Redesigning a nanobody against a bacteriocin-protection protein

The target is a bacteriocin-protection protein from a Gemmatimonadota bacterium: MSGLPEAPRGRTGSSASDGPPPSAGLHFFPTATHLRTWYEENHDRFDELWVGYYKKGTGLPTVSIAESIDQALCFGWIDGLKRSVDDKSYKVRFTPRRRRSRWSERNLKRMELLIEAGQVAEAGLAAYPGPEALKEVAGRPPRPRACRLGG

The starting binder is a nanobody, numbered sequentially along its chain: QVQLQESGGGLVAAGGSLRLSCAASGNIDDVYIMGWYRQAPGKERELVASIDYTGLTLYADSVKGRFTISRDNAKNTVYLAMASLKPEDTAVYYCAASSSSESDEEVDSGDYISYWGQGTQVTVSS

The two are predicted to dock like this:
Amino acid sequence: MSGLPEAPRGRTGSSASDGPPPSAGLHFFPTATHLRTWYEENHDRFDELWVGYYKKGTGLPTVSIAESIDQALCFGWIDGLKRSVDDKSYKVRFTPRRRRSRWSERNLKRMELLIEAGQVAEAGLAAYPGPEALKEVAGRPPRPRACRLGG
Amino acid sequence: QVQLQESGGGLVAAGGSLRLSCAASGNIDDVYIMGWYRQAPGKERELVASIDYTGLTLYADSVKGRFTISRDNAKNTVYLAMASLKPEDTAVYYCAASSSSESDEEVDSGDYISYWGQGTQVTVSS
Repeated sequence: MSGLPEAPRGRTGSSASDGPPPSAGLHFFPTATHLRTWYEENHDRFDELWVGYYKKGTGLPTVSIAESIDQALCFGWIDGLKRSVDDKSYKVRFTPRRRRSRWSERNLKRMELLIEAGQVAEAGLAAYPGPEALKEVAGRPPRPRACRLGG
Repeated sequence: QVQLQESGGGLVAAGGSLRLSCAASGNIDDVYIMGWYRQAPGKERELVASIDYTGLTLYADSVKGRFTISRDNAKNTVYLAMASLKPEDTAVYYCAASSSSESDEEVDSGDYISYWGQGTQVTVSS
């Protein structure tokens, strides 16, 4: 419930019922290395992590959204919903990719760069559809969106 | 909240060039990807080009080699340089911004494109 640095432990063989994997809740990470350590220990224990971010004007140490997306890719996770936390911070939801996950051209290109840099963990490689997926996706139109204009 | 203001549209002869600008203001820390979509009369809105925080770009096949997207982080502005314009490029061009990676089916569709500009008309005459 708090934003504690330690993630909750996964539920295995506990006295509680075999319900869905738990959420890790909201955590703030000062650096990409702190976030990577979380994934190394926890990527297979939870079905959700909310990563917190302090806004630039605060001066507080925080992993960037860019670094967070890269670390998620390295462990077979994906970003999603963004929500406000308070005046100084916001959070983004990260979840494991599903087995039939449809990869965007952007994420495939980014993944190739991360693999080349030697940064992708076994879990990330297991989720990656391989280099030929980019050839099949390149030039494909993005999914259509509603055509309504903002404001 | 993020506000997006497009500029640079207009009428240009086929083969000509235009440069669109989109200035972002407000809570711009919320924005991961910026880009351009276009909509011709009677057609669905389509992606033209996008650029993310790392500089990685995507282009529609119809504009590759003719259009270039770029970003000036100091001004929080994204540009679309359009060259070798054709009549089929005629459309309203919308600046768009997203707080998500345009990724997979599990991405909440409400966060896919979080903000739209008002649009700027580009008309390419023969």

All structures here are computed models of target and binder together, and the binding outcomes are predictions drawn from them rather than measurements.

The first design makes the mutation Asp30→Glu in CDR1, where the aspartate lies against target Lys82 and forms a salt bridge with it. Relative to the starting binder, this is predicted to favor complex formation. Glu30 keeps the salt bridge and also reaches target Tyr90, probably because its extra methylene extends the same charge a little farther. The binder shifts, with its Ile113 and Trp116 gaining contacts and its Arg45 losing one, so the benefit may not be purely local. This design becomes the current lead.

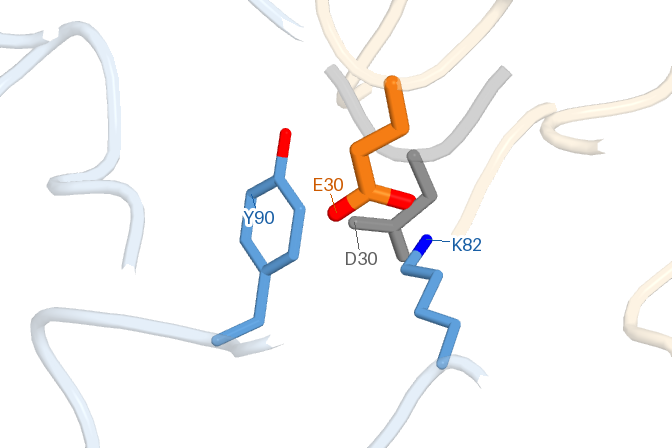
Asp30→Glu beside target Lys82 and Tyr90, with the old side chain in gray, the new one in orange and target residues in blue. Here and below, any dashes link polar atoms that lie close in one sampled model; the description keeps to bonds found in a majority of the models.

Gly110→Ala adds a methyl group to a CDR3 residue that only grazes target Leu81. Predicted binding after this mutation is much weaker, and the model finds no reliable placement for the binder. So slight an original contact does not explain the loss. The lead keeps Gly110.

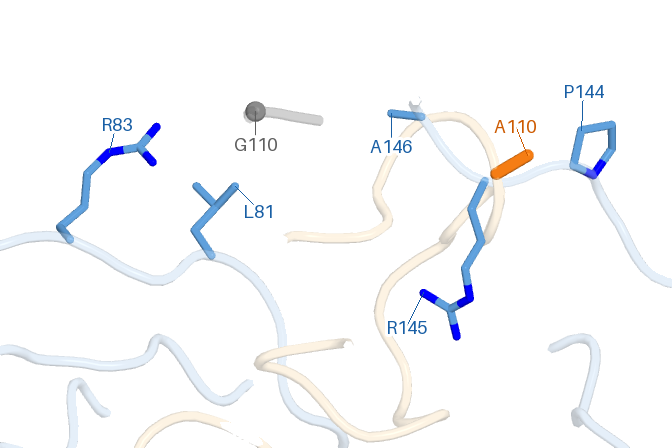
Gly110→Ala, overlaid on the earlier pose, near target Leu81, Arg83, Pro144 and Arg145.

In CDR1, Tyr32 rests on Ala66 and Ile69 of a target helix, and Tyr32→Phe removes only its hydroxyl. Modeled binding is far down against the current lead, with no dependable pose. Phenylalanine could in principle make the same hydrophobic contacts, so the hydroxyl may help position the loop or suit a partly solvent-exposed site, though the contacts show no specific role for it. Tyr32 stays.

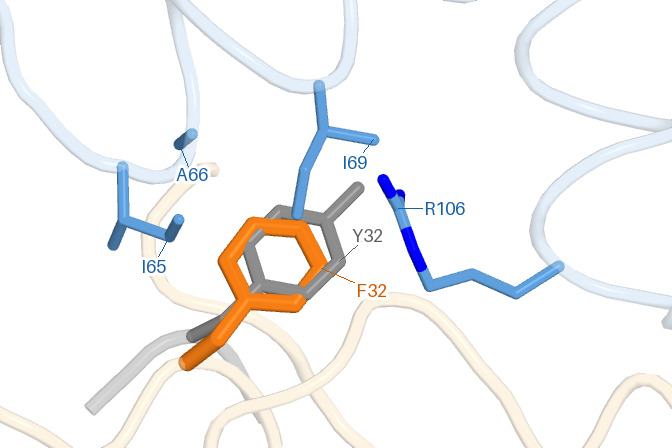
Tyr32→Phe with target Ile65, Ala66, Ile69 and Arg106.

The next design carries Ser101→Ile in CDR3. This serine touches target Ile69, hydrogen-bonds to target Asp79 and Asn107, and makes a further bond to Asp79 through its backbone. When you put isoleucine here, predicted affinity falls steeply and the complex becomes uncertain. A branched hydrocarbon cannot replace the hydroxyl's hydrogen bonds, and it probably crowds the polar groups that received them. The mutation is dropped.

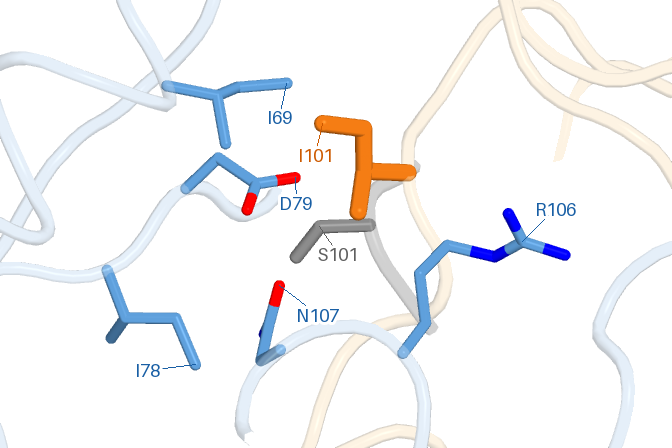
Ser101→Ile among target Ile69, Ile78, Asp79, Arg106 and Asn107.

Two residues along, binder Ser103 sits against target Ile78 and hydrogen-bonds through its backbone to target Arg143. The mutation Ser103→Tyr is predicted to disfavor binding. The tyrosine loses both contacts and settles on target Cys147 as the binder moves. Some contacts form elsewhere, including a salt bridge from binder Asp108 to target Arg97, but binder Ser101 loses target Ile69 and Asn107, and binder Leu47 leaves target Pro142. The ring seems poorly suited to the serine's site, and the lead is unchanged.

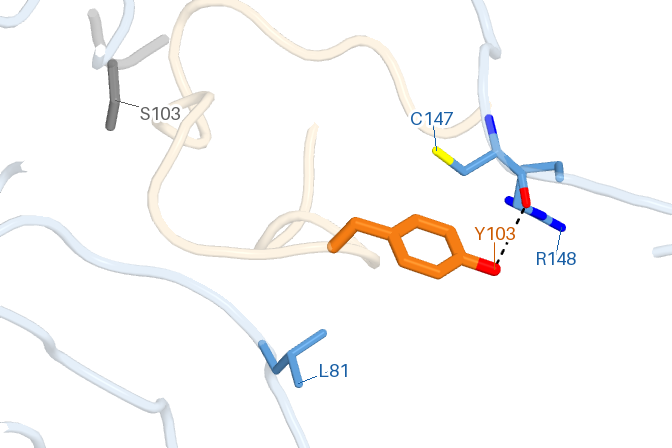
Ser103→Tyr, with the old binder overlaid on the new pose, near target Leu81, Cys147 and Arg148.

Ile33→Thr places a smaller, more polar residue where CDR1 leans on target Arg106. Once this variant is adopted, the binder is expected to hold the target more loosely. Thr33 still touches Arg106, but the pose changes: binder Ser101 loses its side-chain bond to target Asp79 and its contact with Ile69, and binder Leu47 again leaves target Pro142. Isoleucine likely gives better support to the hydrocarbon stem of the arginine, helping to seat the rest of the interface. Ile33 is retained.

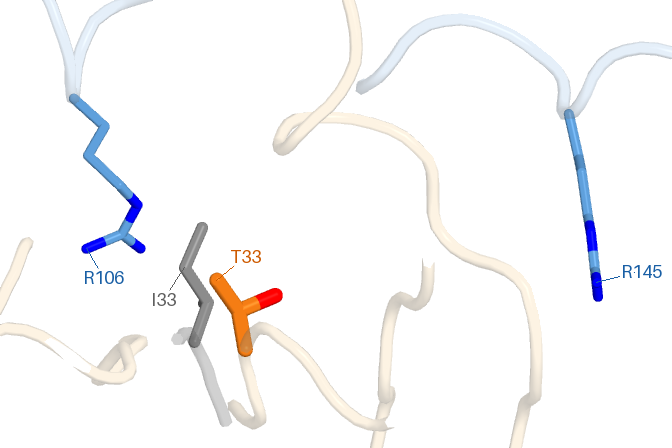
Ile33→Thr with target Arg106 and Arg145.

Asp52 in CDR2 also lies against target Arg106, forming a salt bridge, and Asp52→Gly removes its side chain altogether. Relative to the current lead, the mutation seems in the model to strongly disfavor complex formation, and no convincing pose emerges. The likely cause is that Arg106 loses its charge partner, perhaps compounded by the flexibility glycine brings to the loop. The aspartate stays.

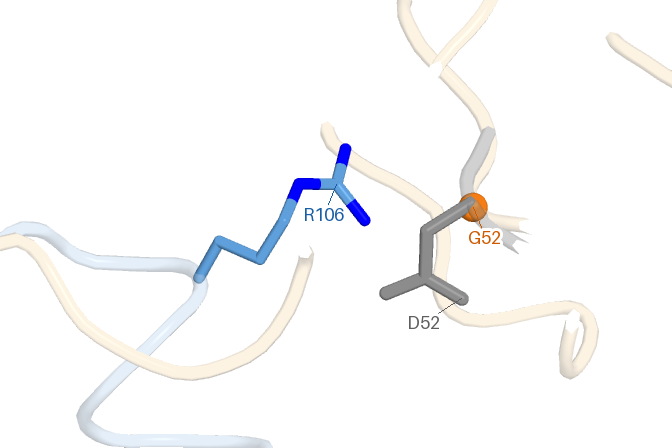
Asp52→Gly, overlaid on the earlier pose, next to target Arg106.

Ser103→Asp returns to the CDR3 serine that contacts target Ile78 and Arg143, this time adding a negative charge. Predicted binding after this mutation is stronger. Asp103 keeps the Ile78 contact and nestles against target Trp103, Ser104 and Asn107. It forms a salt bridge with target Arg97 and hydrogen-bonds to Asn107 and to both the backbone and side chain of Ser104. The pose adjusts, costing the Arg143 bond and the contact of binder Ile113 with target Lys82. A compact carboxylate appears to match this cluster of hydrogen-bond donors in a way that tyrosine does not. Asp103 joins Glu30 in the current lead.

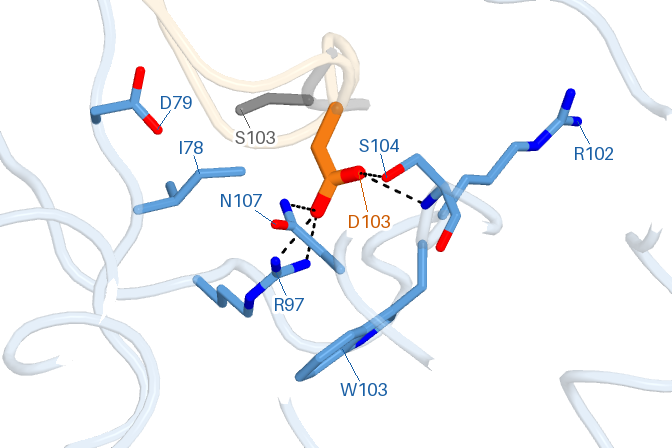
Ser103→Asp surrounded by target Ile78, Arg97, Trp103, Ser104 and Asn107.

Asp111→Asn neutralizes a CDR3 residue that rests against target Arg145. Computed binding is essentially flat against the current lead. Asn111 only brushes target Gly80, Leu81 and Arg145, while binder Asp104 gains a backbone-to-backbone hydrogen bond with target Arg102. Either the two changes offset each other or the charge at 111 contributes little here. With no clear gain, the lead keeps Asp111.

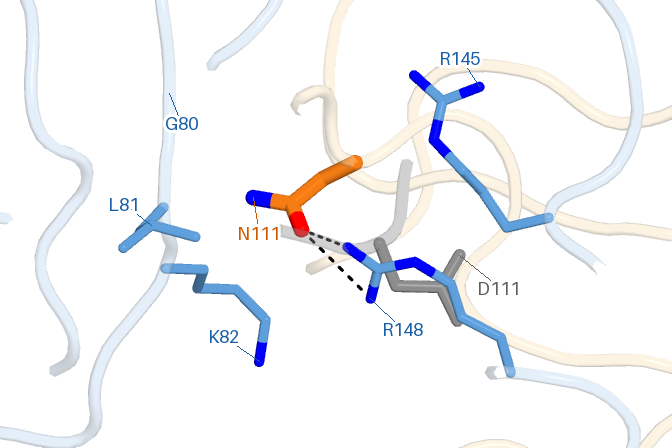
Asp111→Asn near target Gly80, Leu81 and Arg145.

In the current lead, binder Gly110 makes only a glancing contact with target Arg145. When you put in Gly110→Leu, predicted affinity roughly holds. The pose moves, and the leucine finds no consistent partner on the target. Since alanine was so costly, this argues against a simple lack of room at 110. The two mutations were made on different leads, before and after Asp103, which may matter, but the contacts do not settle it. Leucine is not carried forward.

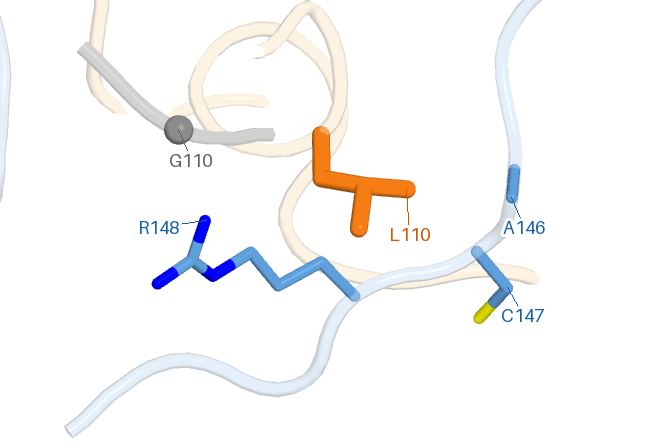
Gly110→Leu, with the old binder overlaid on the new pose, near target Ala146, Cys147 and Arg148.

Asp103→Leu substitutes a hydrocarbon of similar shape for the binder aspartate that touches target Ile78 and Trp103 and bonds to Arg97, Ser104 and Asn107. This mutation is predicted to disfavor binding heavily, leaving no trustworthy model of the complex. Leucine can form neither the salt bridge nor the side-chain hydrogen bonds. Taken with serine and tyrosine, the result suggests that this site needs a small polar group, preferably acidic, despite its hydrophobic neighbors. Asp103 remains.

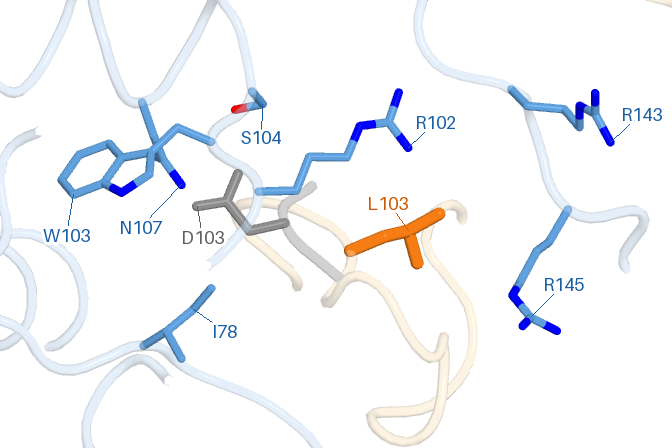
Asp103→Leu with target Ile78, Trp103, Ser104 and Asn107.

In CDR2, Leu56 lies on target Lys109 and Arg110, and its backbone hydrogen-bonds to target Arg106. Leu56→Ile moves the side chain's branch point closer to the backbone. With this variant adopted, the binder is predicted to bind more tightly. Ile56 keeps the same partners, and binder Tyr53 loses its packing against target Ala66, so the contacts offer no obvious explanation. Isoleucine may fit the stems of the basic residues better, or steady the backbone. It enters the current lead alongside Glu30 and Asp103.

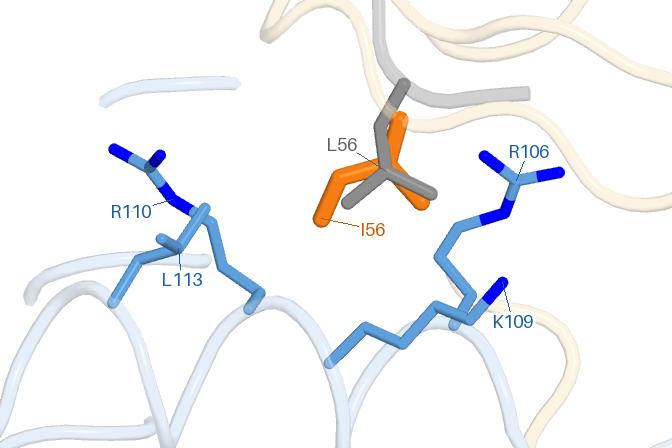
Leu56→Ile against target Arg106, Lys109, Arg110 and Leu113.

Ser100→Asp introduces a carboxylate at a CDR3 position that lightly touches target Asp79. Relative to the current lead, complex formation looks strongly disfavored in the prediction, and the binder has no well-defined placement. Repulsion between the two aspartates is a plausible cause, and it could disturb the bonds that neighboring binder Ser101 makes to Asp79. Even on a surface rich in arginine and lysine, an added acid has to suit its immediate neighbors. Ser100 is kept.

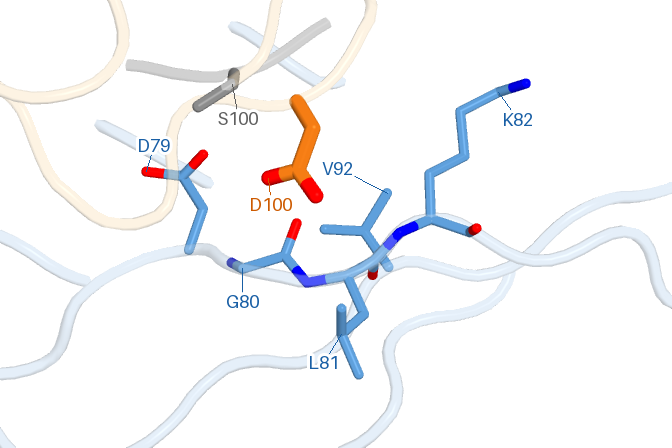
Ser100→Asp, overlaid on the earlier pose, near target Asp79, Gly80, Leu81 and Lys82.

Glu105→Tyr replaces a binder glutamate in CDR3 that lies against target Ser101, without a salt bridge. Modeled binding after the mutation is stronger. Tyr105 turns to target Arg145, whose flat, charged head is a natural partner for an aromatic ring. As the pose shifts, binder Asp104 gains hydrogen bonds to target Ser101 and the backbone of Arg102, and binder Glu106 forms a salt bridge with that arginine. Binder Leu47 and Glu102 lose contact with target Pro142. The gain probably reflects both the ring's packing and the resettled loop. Tyr105 is added to the current lead.

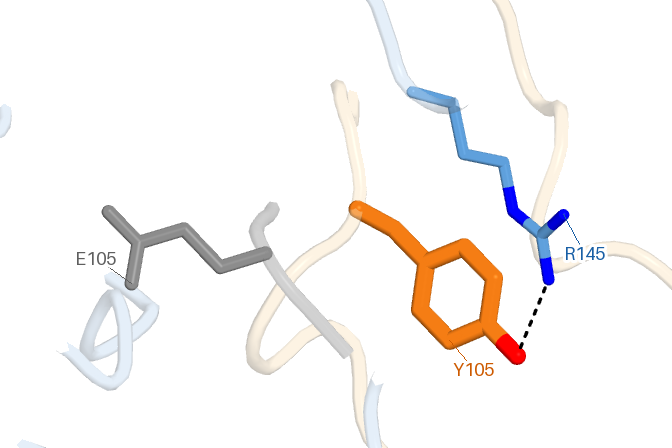
Glu105→Tyr, with the old binder overlaid on the new pose, beside target Arg145.

Ser50→Val exchanges a small polar CDR2 residue, hydrogen-bonded to target Arg106, for a branched nonpolar one. Predicted binding is sharply down against the current lead. Val50 makes no lasting contact with the target, and the binder slips: its Thr54 leaves target Arg110, its Leu58 leaves target Glu105, and its Ile56 loses the backbone bond to Arg106. The serine hydroxyl likely helps hold Arg106 in place, and with it the alignment of CDR2 along the target helix. Ser50 stays.

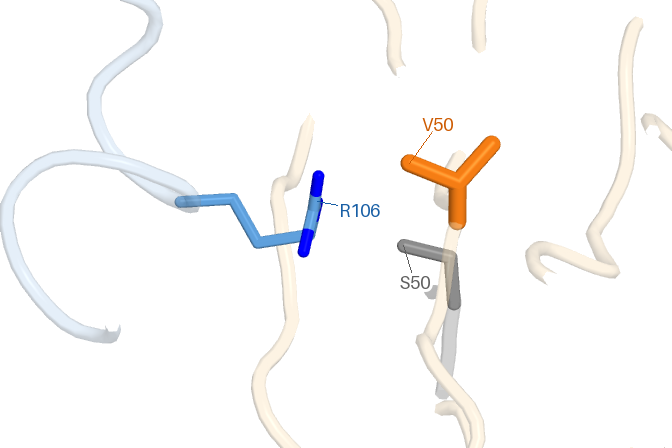
Ser50→Val next to target Arg106.

Ser101→Asn puts a larger polar side chain at the binder position that hydrogen-bonds to target Asp79 through both hydroxyl and backbone. When you make this change, predicted affinity falls. Asn101 keeps the backbone bond, touches target Ile78 and bonds to target Asn107, but the side-chain bond to Asp79 is gone. Binder Tyr53 gains a hydrogen bond to target Asp70, while binder Asp52 loses its salt bridge to target Arg106, binder Tyr32 loses contact with that arginine, and binder Glu106 leaves target Pro142. Asparagine is less damaging than isoleucine was on an earlier lead, which suggests that polarity helps but serine's small size matters too. The mutation is not kept.

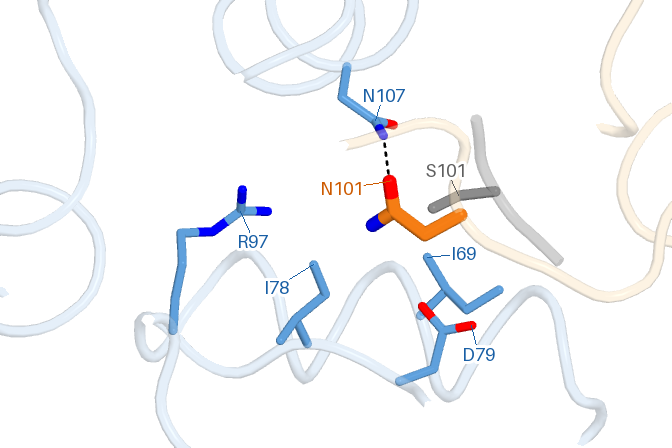
Ser101→Asn among target Ile69, Ile78, Asp79, Arg97 and Asn107.

The best design overall carries Asp30→Glu/Leu56→Ile/Ser103→Asp/Glu105→Tyr. It is predicted to bind far better than the starting nanobody, with a confidently modeled interface.

Its sequence is: QVQLQESGGGLVAAGGSLRLSCAASGNIDEVYIMGWYRQAPGKERELVASIDYTGITLYADSVKGRFTISRDNAKNTVYLAMASLKPEDTAVYYCAASSSSEDDYEVDSGDYISYWGQGTQVTVSS

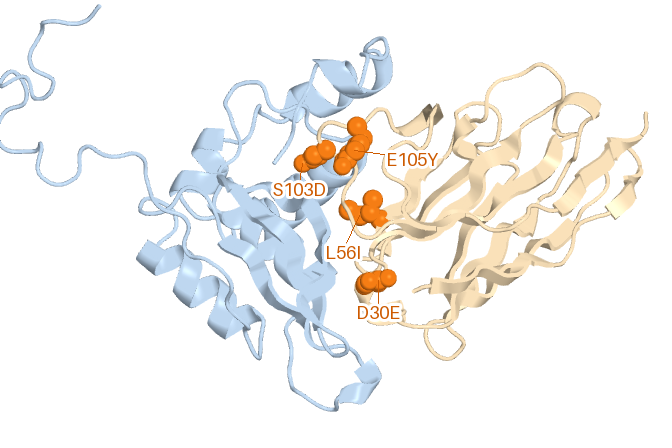
The final complex, with the target in pale blue, the binder in pale orange and the mutated side chains as orange spheres.

The predictions favor a binder that surrounds target Arg106 with complementary groups: a hydroxyl at binder position 50, a carboxylate at 52, and packing from Tyr32, Ile33 and Ile56. Tyr32 also covers target Ile65, Ala66 and Ile69, and phenylalanine is a poor substitute for it. In CDR3, the models prefer a small serine at 101 to bond with target Asp79, and an aspartate at 103 to engage target Arg97, Ser104 and Asn107. Farther out, they favor glutamate at 30 for target Lys82 and Tyr90, and tyrosine at 105 for target Arg145.

The changes to avoid, by these predictions, are stripping polar partners from target Arg106, swapping the isoleucine at 33 for threonine, placing bulky or hydrophobic side chains at binder 101 or 103, and putting an acid at 100, beside target Asp79. Binder positions 110 and 111 offer no gain among the mutations tried, and 110 behaves inconsistently. This largely basic surface appears to reward acids where they meet a specific partner, together with side chains that lie along its lysines and arginines.